User: The target is a TolC family protein from Gammaproteobacteria: MVMSISVPLGTRRRSAYSVSEVDYELSALKSRREAQMLELNQELFGVYQQLRQAQLEVTSVRERQLPKAEQAMNQSRRGFEEGRFSYLALSQAQKTLFDLREREVESAALYLRLLVEADRLT

The starting minibinder is: MSKEEKVKELEKASKELKKASKEFLKASKNPGDSKNYDKSYEAYEKASKKYEKAYKAFFKALQ

Predicted structure:
Amino acid sequence: MVMSISVPLGTRRRSAYSVSEVDYELSALKSRREAQMLELNQELFGVYQQLRQAQLEVTSVRERQLPKAEQAMNQSRRGFEEGRFSYLALSQAQKTLFDLREREVESAALYLRLLVEADRLT
Amino acid sequence: MSKEEKVKELEKASKELKKASKEFLKASKNPGDSKNYDKSYEAYEKASKKYEKAYKAFFKALQ
């Protein structure tokens, strides 16, 4: 009578396992590790892509859009003080600047949160 | 100071800037009160400078 090697799942020991049972367990652990590494790589790539987009937005607002809005606001203030522009023109320039400041703050906050998340993942 | 603490400092400066921006916009609806308008503009500029300082202190690697 040939007895198969049988080990209850809760009592496995290395010295009690057959070679094929040890090889199976090691293969399962390797497969789990590989799946976990793939999932981490995909998550990190996603965070990196979001970081790039947030950085581009912050750079665009800070370096291109805000300087133009600040110039327009200052020109509208001078024109209003000199009697050349209406209250409406001044108010519109100020609202444009305020809206861009909100975009700057929100984009920078998003970038900061993504940077912290990327640091946590590495 | 940790990165989380630096984020909180920048968020605080962000909140102050948003508040000053709203007050500045509100003052622009009554610009005939030039003293109130100038005061709100100066408060906005001060909050903007505080925000820039907090931004640069944290984002040095971006420049």

All structures and binding effects discussed here come from computation, not from measurement.

The first round is V7W+Y41D. Binder V7 rests against target L112, and binder Y41 against target R77. What happens?

Reply: Predicted binding is sharply reduced, and the variant finds no reliable placement. Tryptophan may be too bulky for the valine's spot, while aspartate, though attracted to arginine, lacks tyrosine's reach and flat face. Either could be responsible.

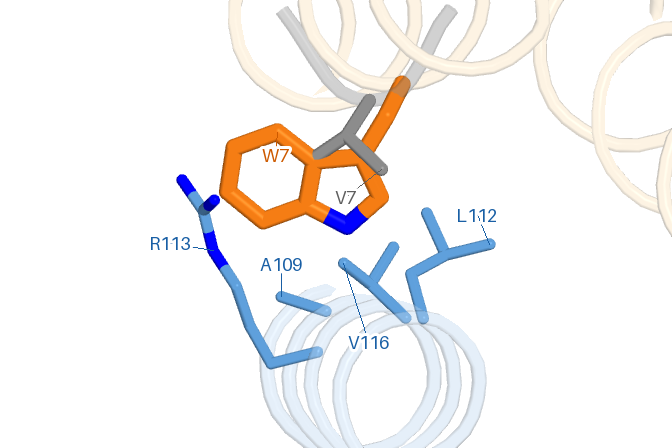
V7W on the earlier pose near target L112 and R113, with the old side chain gray, the new one orange and target residues blue. In every panel, a dashed line is a polar contact in that particular model; only those that persist from model to model count as bonds in the text.

User: What about K3E+S28F+F58E? In the binder, K3 forms a salt bridge with target D119, S28 hydrogen-bonds to target Q94, and F58 covers target L112 and L115.

Reply: It comes out far behind in the prediction, with no dependable pose. Each swap is a plausible liability: E3 would repel the aspartate, F28 puts a large ring in a serine's place, and E58 brings charge to a greasy patch.

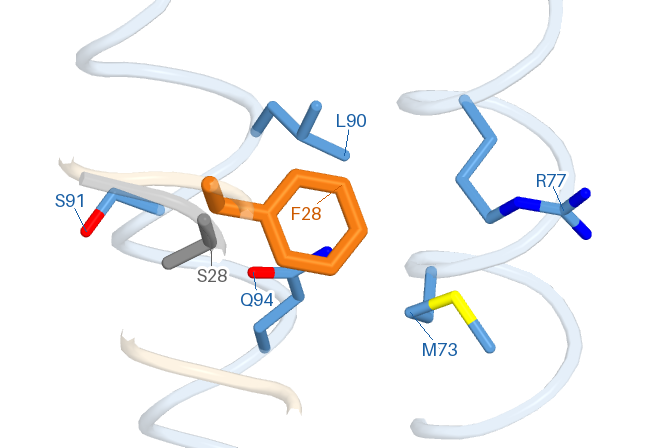
S28F overlaid on the earlier pose, near target L90, S91 and Q94.

User: And Y51W+Y55H? Binder Y51 lies on target E104 and V105, and binder Y55 on target V58, R62 and A108.

Reply: Predicted binding drops steeply, leaving the docking uncertain. The wider tryptophan may fit poorly, and the smaller, more polar histidine may cover the target's V58 and A108 less well.

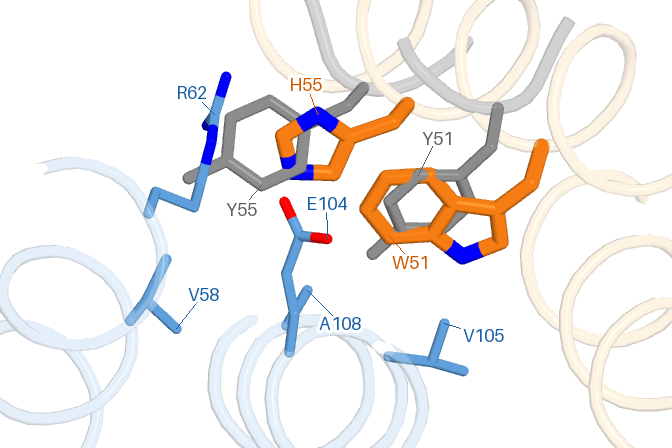
Y51W+Y55H beside target V58, R62, E104, V105 and A108.

User: How does S14F+K18R fare? Both original binder residues touch target V105.

Reply: Predicted binding is improved, and this becomes the baseline. The pose shifts, with F14 spanning target F98, R101, E102 and V105, and R18 leaning on target F98. Binder L17 also reaches that phenylalanine, while binder F24 and S28 lose their contacts with target Q94. Broader nonpolar coverage probably helps, though the two swaps cannot be judged separately.

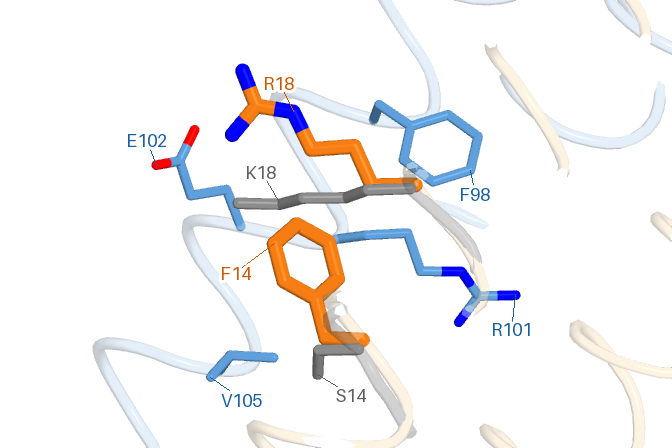
S14F+K18R near target F98, R101, E102 and V105, with the old binder overlaid on the new pose.

User: From there, S21I+Y37Q+E52Q? Binder S21 hydrogen-bonds to target Q94 and touches target F98. Binder Y37 sits on target F80 and E81, hydrogen-bonding to the latter, and binder E52 forms salt bridges with target R62 and R101.

Reply: The variant falls far behind the baseline, and the prediction cannot place it with confidence. Together the swaps remove a small hydroxyl side chain, an aromatic ring and a negative charge facing arginines. Any of these might matter.

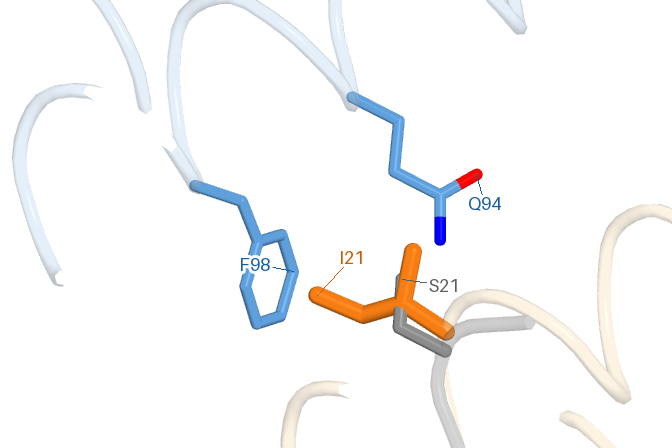
S21I overlaid on the earlier pose, beside target Q94 and F98.

User: What comes of S28V+Y37K? Binder S28 now touches target F80 and Y87, and binder Y37 still meets target F80 and E81.

Reply: There is a large loss in predicted binding, with no trustworthy pose. Lysine could pair with the target's E81, but offers its F80 no ring to pack against. Branched valine may also crowd the serine's site.

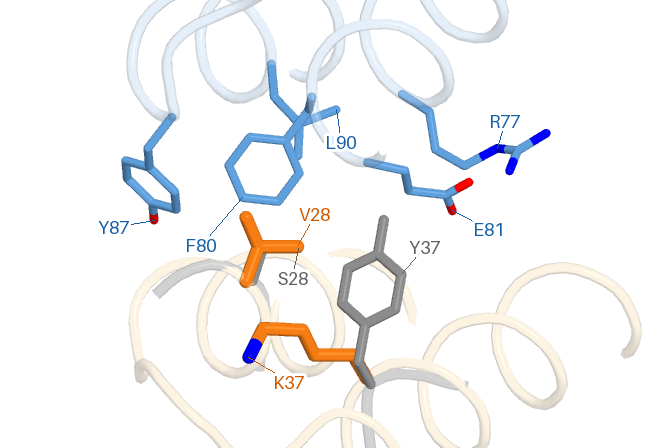
S28V+Y37K overlaid on the earlier pose, near target R77, F80, E81 and Y87.

User: What about Y37F+Y41F? These binder tyrosines both pack and hydrogen-bond, Y37 with target E81 and Y41 with target R77.

Reply: Predicted binding is reduced. The rings keep their packing partners, but both hydrogen bonds disappear, and binder L25 loses hold of target Y87 and L90. Polar groups on these rings seem useful, although the pair does not reveal which matters more.

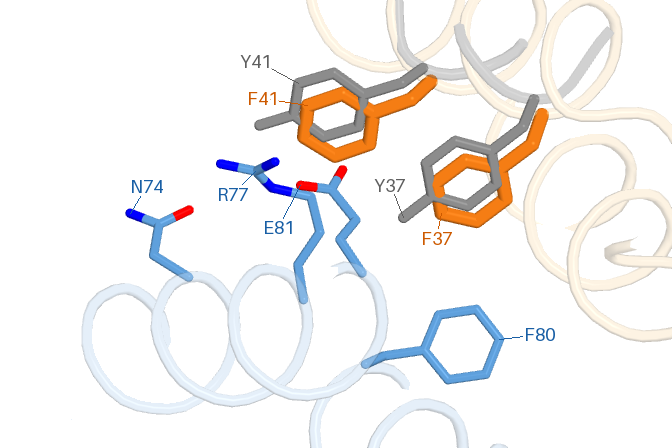
Y37F+Y41F beside target N74, R77, F80 and E81.

User: Next is L10K+S21E. Binder L10 only grazes target V105 and A108, while binder S21 sits against target Q94 and F98.

Reply: This one comes out well behind, without a convincing predicted complex. Both swaps put charge near nonpolar target residues. Since isoleucine at binder position 21 was also part of a large loss, space there may be tight.

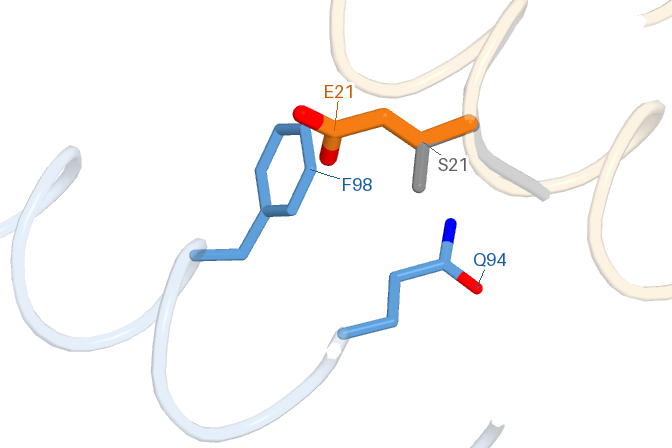
S21E overlaid on the earlier pose, next to target Q94 and F98.

User: And F14Y+E52V? Binder F14 covers target F98, R101, E102 and V105, and binder E52 pairs with target R62 and R101.

Reply: Predicted binding is greatly reduced, and no clear pose emerges. Valine cannot form the glutamate's salt bridges, so losing the acid is a likely cause, as it may have been with E52Q. The added hydroxyl on Y14 could also be awkward to bury.

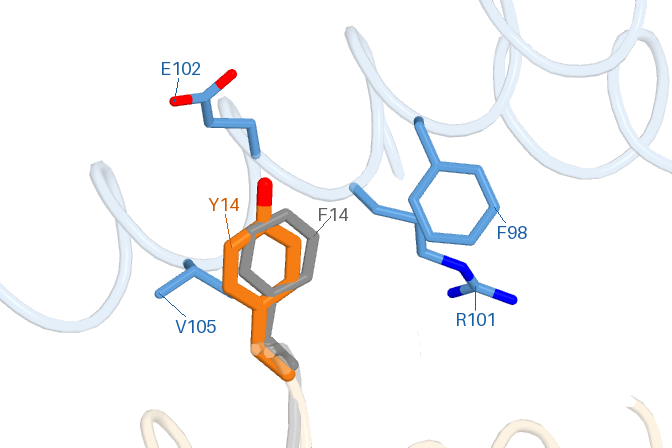
F14Y overlaid on the earlier pose, among target F98, R101, E102 and V105.

User: How about F24L+F58V? Binder F24 contacts target M73, R77 and L90, and binder F58 contacts target A108 and L112.

Reply: It comes out behind in the prediction. L24 keeps only target R77, and V58 in the binder scarcely reaches target L112. Binder L62 picks up that leucine, but binder P31 and Y37 lose target F80. The smaller side chains apparently leave nonpolar surface uncovered.

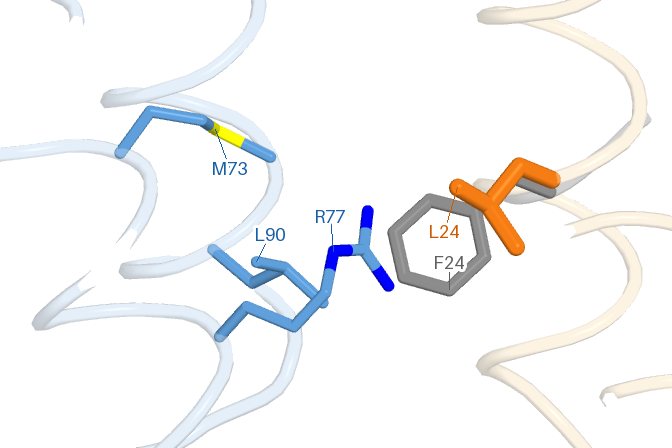
F24L facing target M73, R77 and L90.

User: What does R18L+Y55F do? Binder R18 leans on target F98, and binder Y55 on target R62 and E104.

Reply: The pair comes out ahead in the prediction and is carried forward. L18 keeps target F98, while F55 adds target V58, V105 and A108 to the tyrosine's contacts. Binder Y44 and S48 gain hydrogen bonds to target R101, though binder K3 and V7 lose target L112. Dropping the hydroxyl may let the ring settle into a largely nonpolar site, but leucine could contribute too.

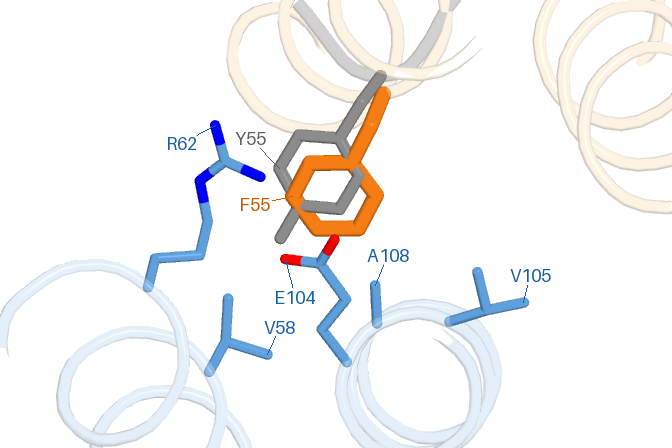
Y55F among target V58, R62, E104, V105 and A108.

User: On that baseline, L17S+P31A+Q63N? Binder L17 lies along target R101, binder P31 touches target F80, and binder Q63 hydrogen-bonds to target Q55.

Reply: Predicted binding suffers badly. S17 hydrogen-bonds to target R101, but binder Y44 loses its bond to that arginine, and neither A31 nor N63 holds a lasting contact. The new hydrogen bond seems a poor trade for what is lost.

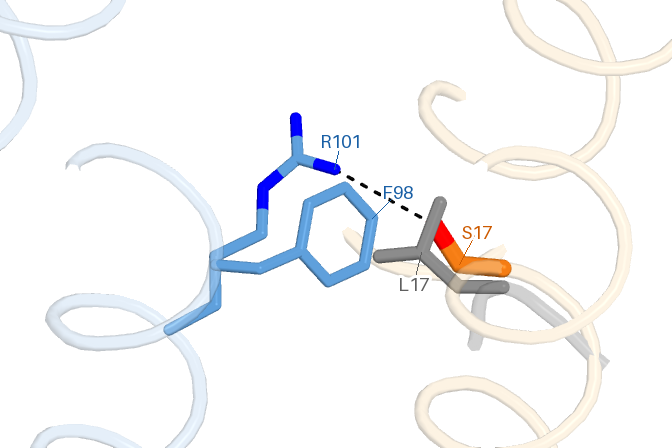
L17S near target F98 and R101.

User: Then F14I+L62D? Binder F14 still spans target F98, R101, E102 and V105, and binder L62 sits on target Y111, L112 and L115.

Reply: The prediction puts it far behind. The binder shifts, I14 moves to target V105, A108 and A109, and D62 makes no stable contact. Binder K3 regains target D119, but binder S21 loses its bonds to target Q94. Aspartate probably suits the leucine's hydrophobic patch poorly, and the isoleucine's share is unclear.

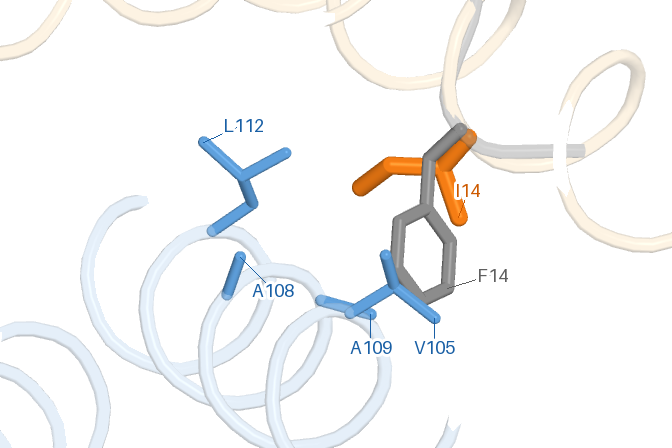
F14I near target V105, A108, A109 and L112, with the old binder overlaid on the new pose.

User: What about L18Y+Y51E? Binder L18 touches target F98. Binder Y51 rests on target R101 and V105, hydrogen-bonding to the backbone of that arginine and to target E104.

Reply: Predicted binding is much reduced, and the binder's position is unresolved. E51 would give up the ring and bring a like charge toward target E104. The bulk of Y18 may add to the trouble.

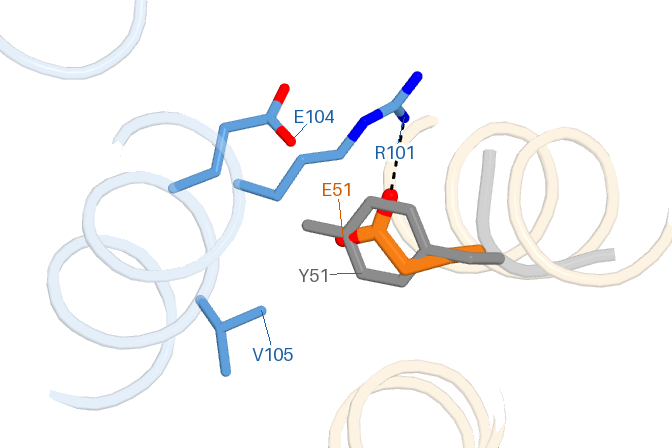
Y51E beside target R101, E104 and V105.

User: And Y51F+F59L? Binder Y51 has those same contacts, and binder F59 meets target V58, A108 and Y111.

Reply: It trails the baseline by a wide margin, with no credible predicted pose. Phenylalanine lacks the hydroxyl for the tyrosine's hydrogen bonds, and leucine offers less surface than F59. Tryptophan, glutamate and phenylalanine at binder position 51 all accompany large losses, suggesting a preference for tyrosine, though none appears alone.

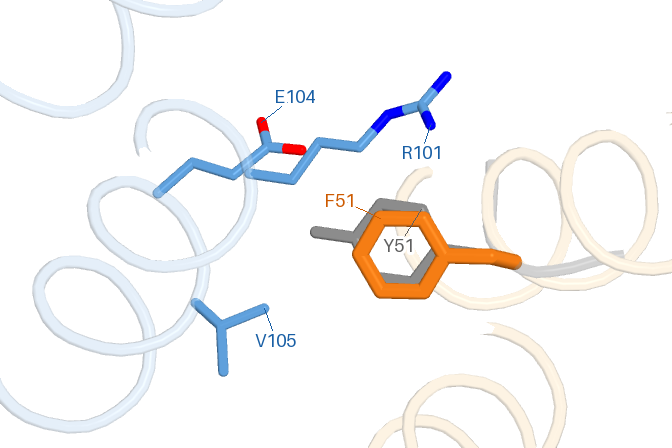
Y51F overlaid on the earlier pose, by target R101, E104 and V105.

User: How does F14S+Y37W+E52D turn out? Binder F14 covers target F98, R101, E102 and V105, and binder Y37 meets target F80 and E81. Binder E52 pairs with target R62 but lies near the like-charged target E104.

Reply: Predicted binding is improved, making this the new baseline. The pose shifts, and W37 packs against target M73, R77, L90 and Q94, also hydrogen-bonding to that glutamine. The shorter D52 keeps its salt bridge without sitting close to target E104. S14 touches only target V105, while binder L18 moves onto target R101 and E102. Tryptophan's broad ring and the eased repulsion are both plausible gains, and this pose evidently manages without F14.

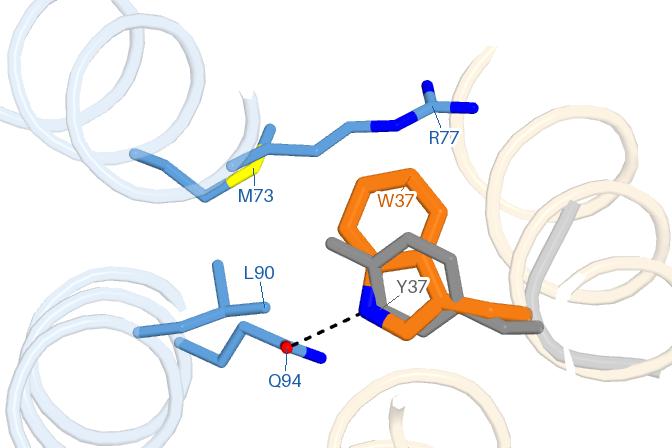
Y37W among target M73, R77, L90 and Q94, with the old binder overlaid on the new pose.

User: Now S28Y+Y41A+F59D? Binder S28 touches target S91 and Q94, hydrogen-bonding to the serine. Binder Y41 lies on target M73 and hydrogen-bonds to target N74, while binder F59 has no persistent contact.

Reply: Predicted binding falls a long way. Y28 reaches target Y87 and Q94, but A41 and D59 hold nothing, and binder W37 loses target L90 and its hydrogen bond to target Q94. Removing the ring at 41 and adding bulk at 28 may both unseat the tryptophan.

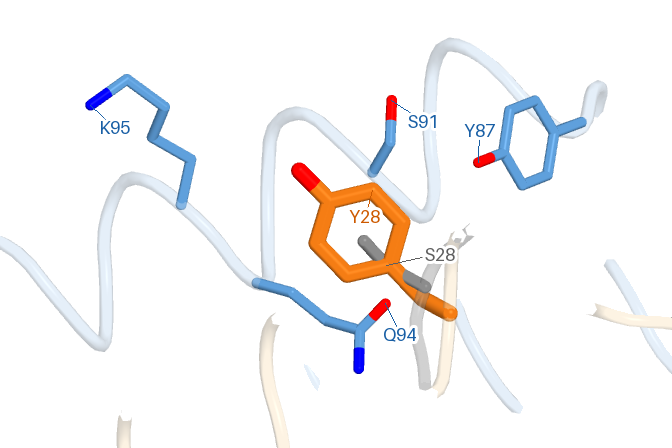
S28Y near target Y87, S91, Q94 and K95.

User: What about L25F+F55M? Binder L25 contacts target Q94, K95 and F98, and binder F55 contacts target V58 and R62.

Reply: Predicted binding is essentially unchanged, so the baseline stays. F25 keeps the leucine's partners, and M55 touches target R62 and A108. Both sites appear to accept another sizeable hydrophobic residue, unless the effects cancel.

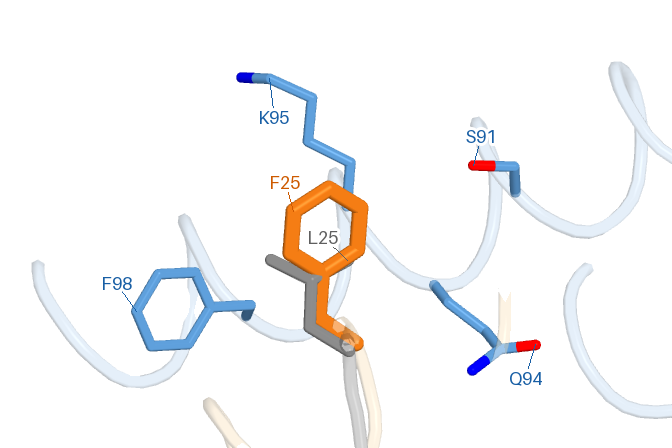
L25F beside target S91, Q94, K95 and F98.

User: Which design is best overall?

Reply: The baseline carrying K18L+Y37W+E52D+Y55F, with binder position 14 back at serine. It comes out far ahead of the start in the prediction, with a confidently modelled interface.

Its sequence is: MSKEEKVKELEKASKELLKASKEFLKASKNPGDSKNWDKSYEAYEKASKKYDKAFKAFFKALQ

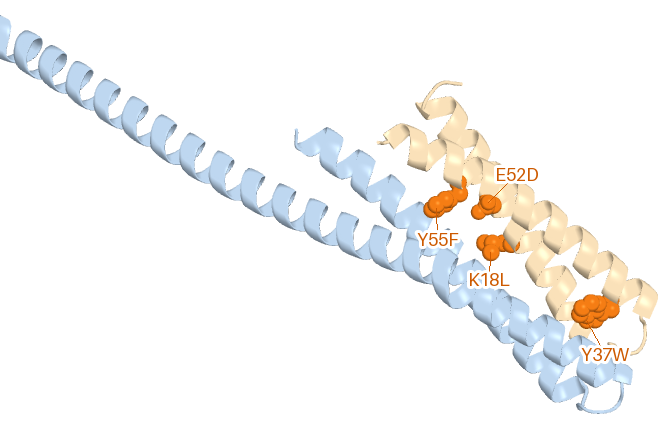
The final complex, with the target pale blue, the binder pale orange and side chains that differ from the start as orange spheres.

User: What does this target want from a binder?

Reply: The predictions favor broad hydrophobic coverage with well-placed polar groups, though every round combines swaps, so individual preferences are inferences.

Around target M73, N74, R77 and Q94, they favor large rings, ideally able to hydrogen-bond: binder W37 and Y41, alongside F24. Binder S21 and S28 seem best kept small, with leucine or phenylalanine at 25 against target F98.

Around target R101 and V105, the binder's L17 and L18 supply packing, Y44 and S48 hydrogen-bond to the arginine, and position 51 appears to prefer tyrosine. Target R62 favors an acid at binder 52, with a hydrophobic phenylalanine or methionine at 55. Binder V7, F58 and L62 cover the patch formed by target Y111, L112 and L115.

The predictions argue against placing charge on that patch, neutralizing binder position 52, enlarging the serines at 21 and 28, or shrinking the rings at 24, 37, 41 and 58.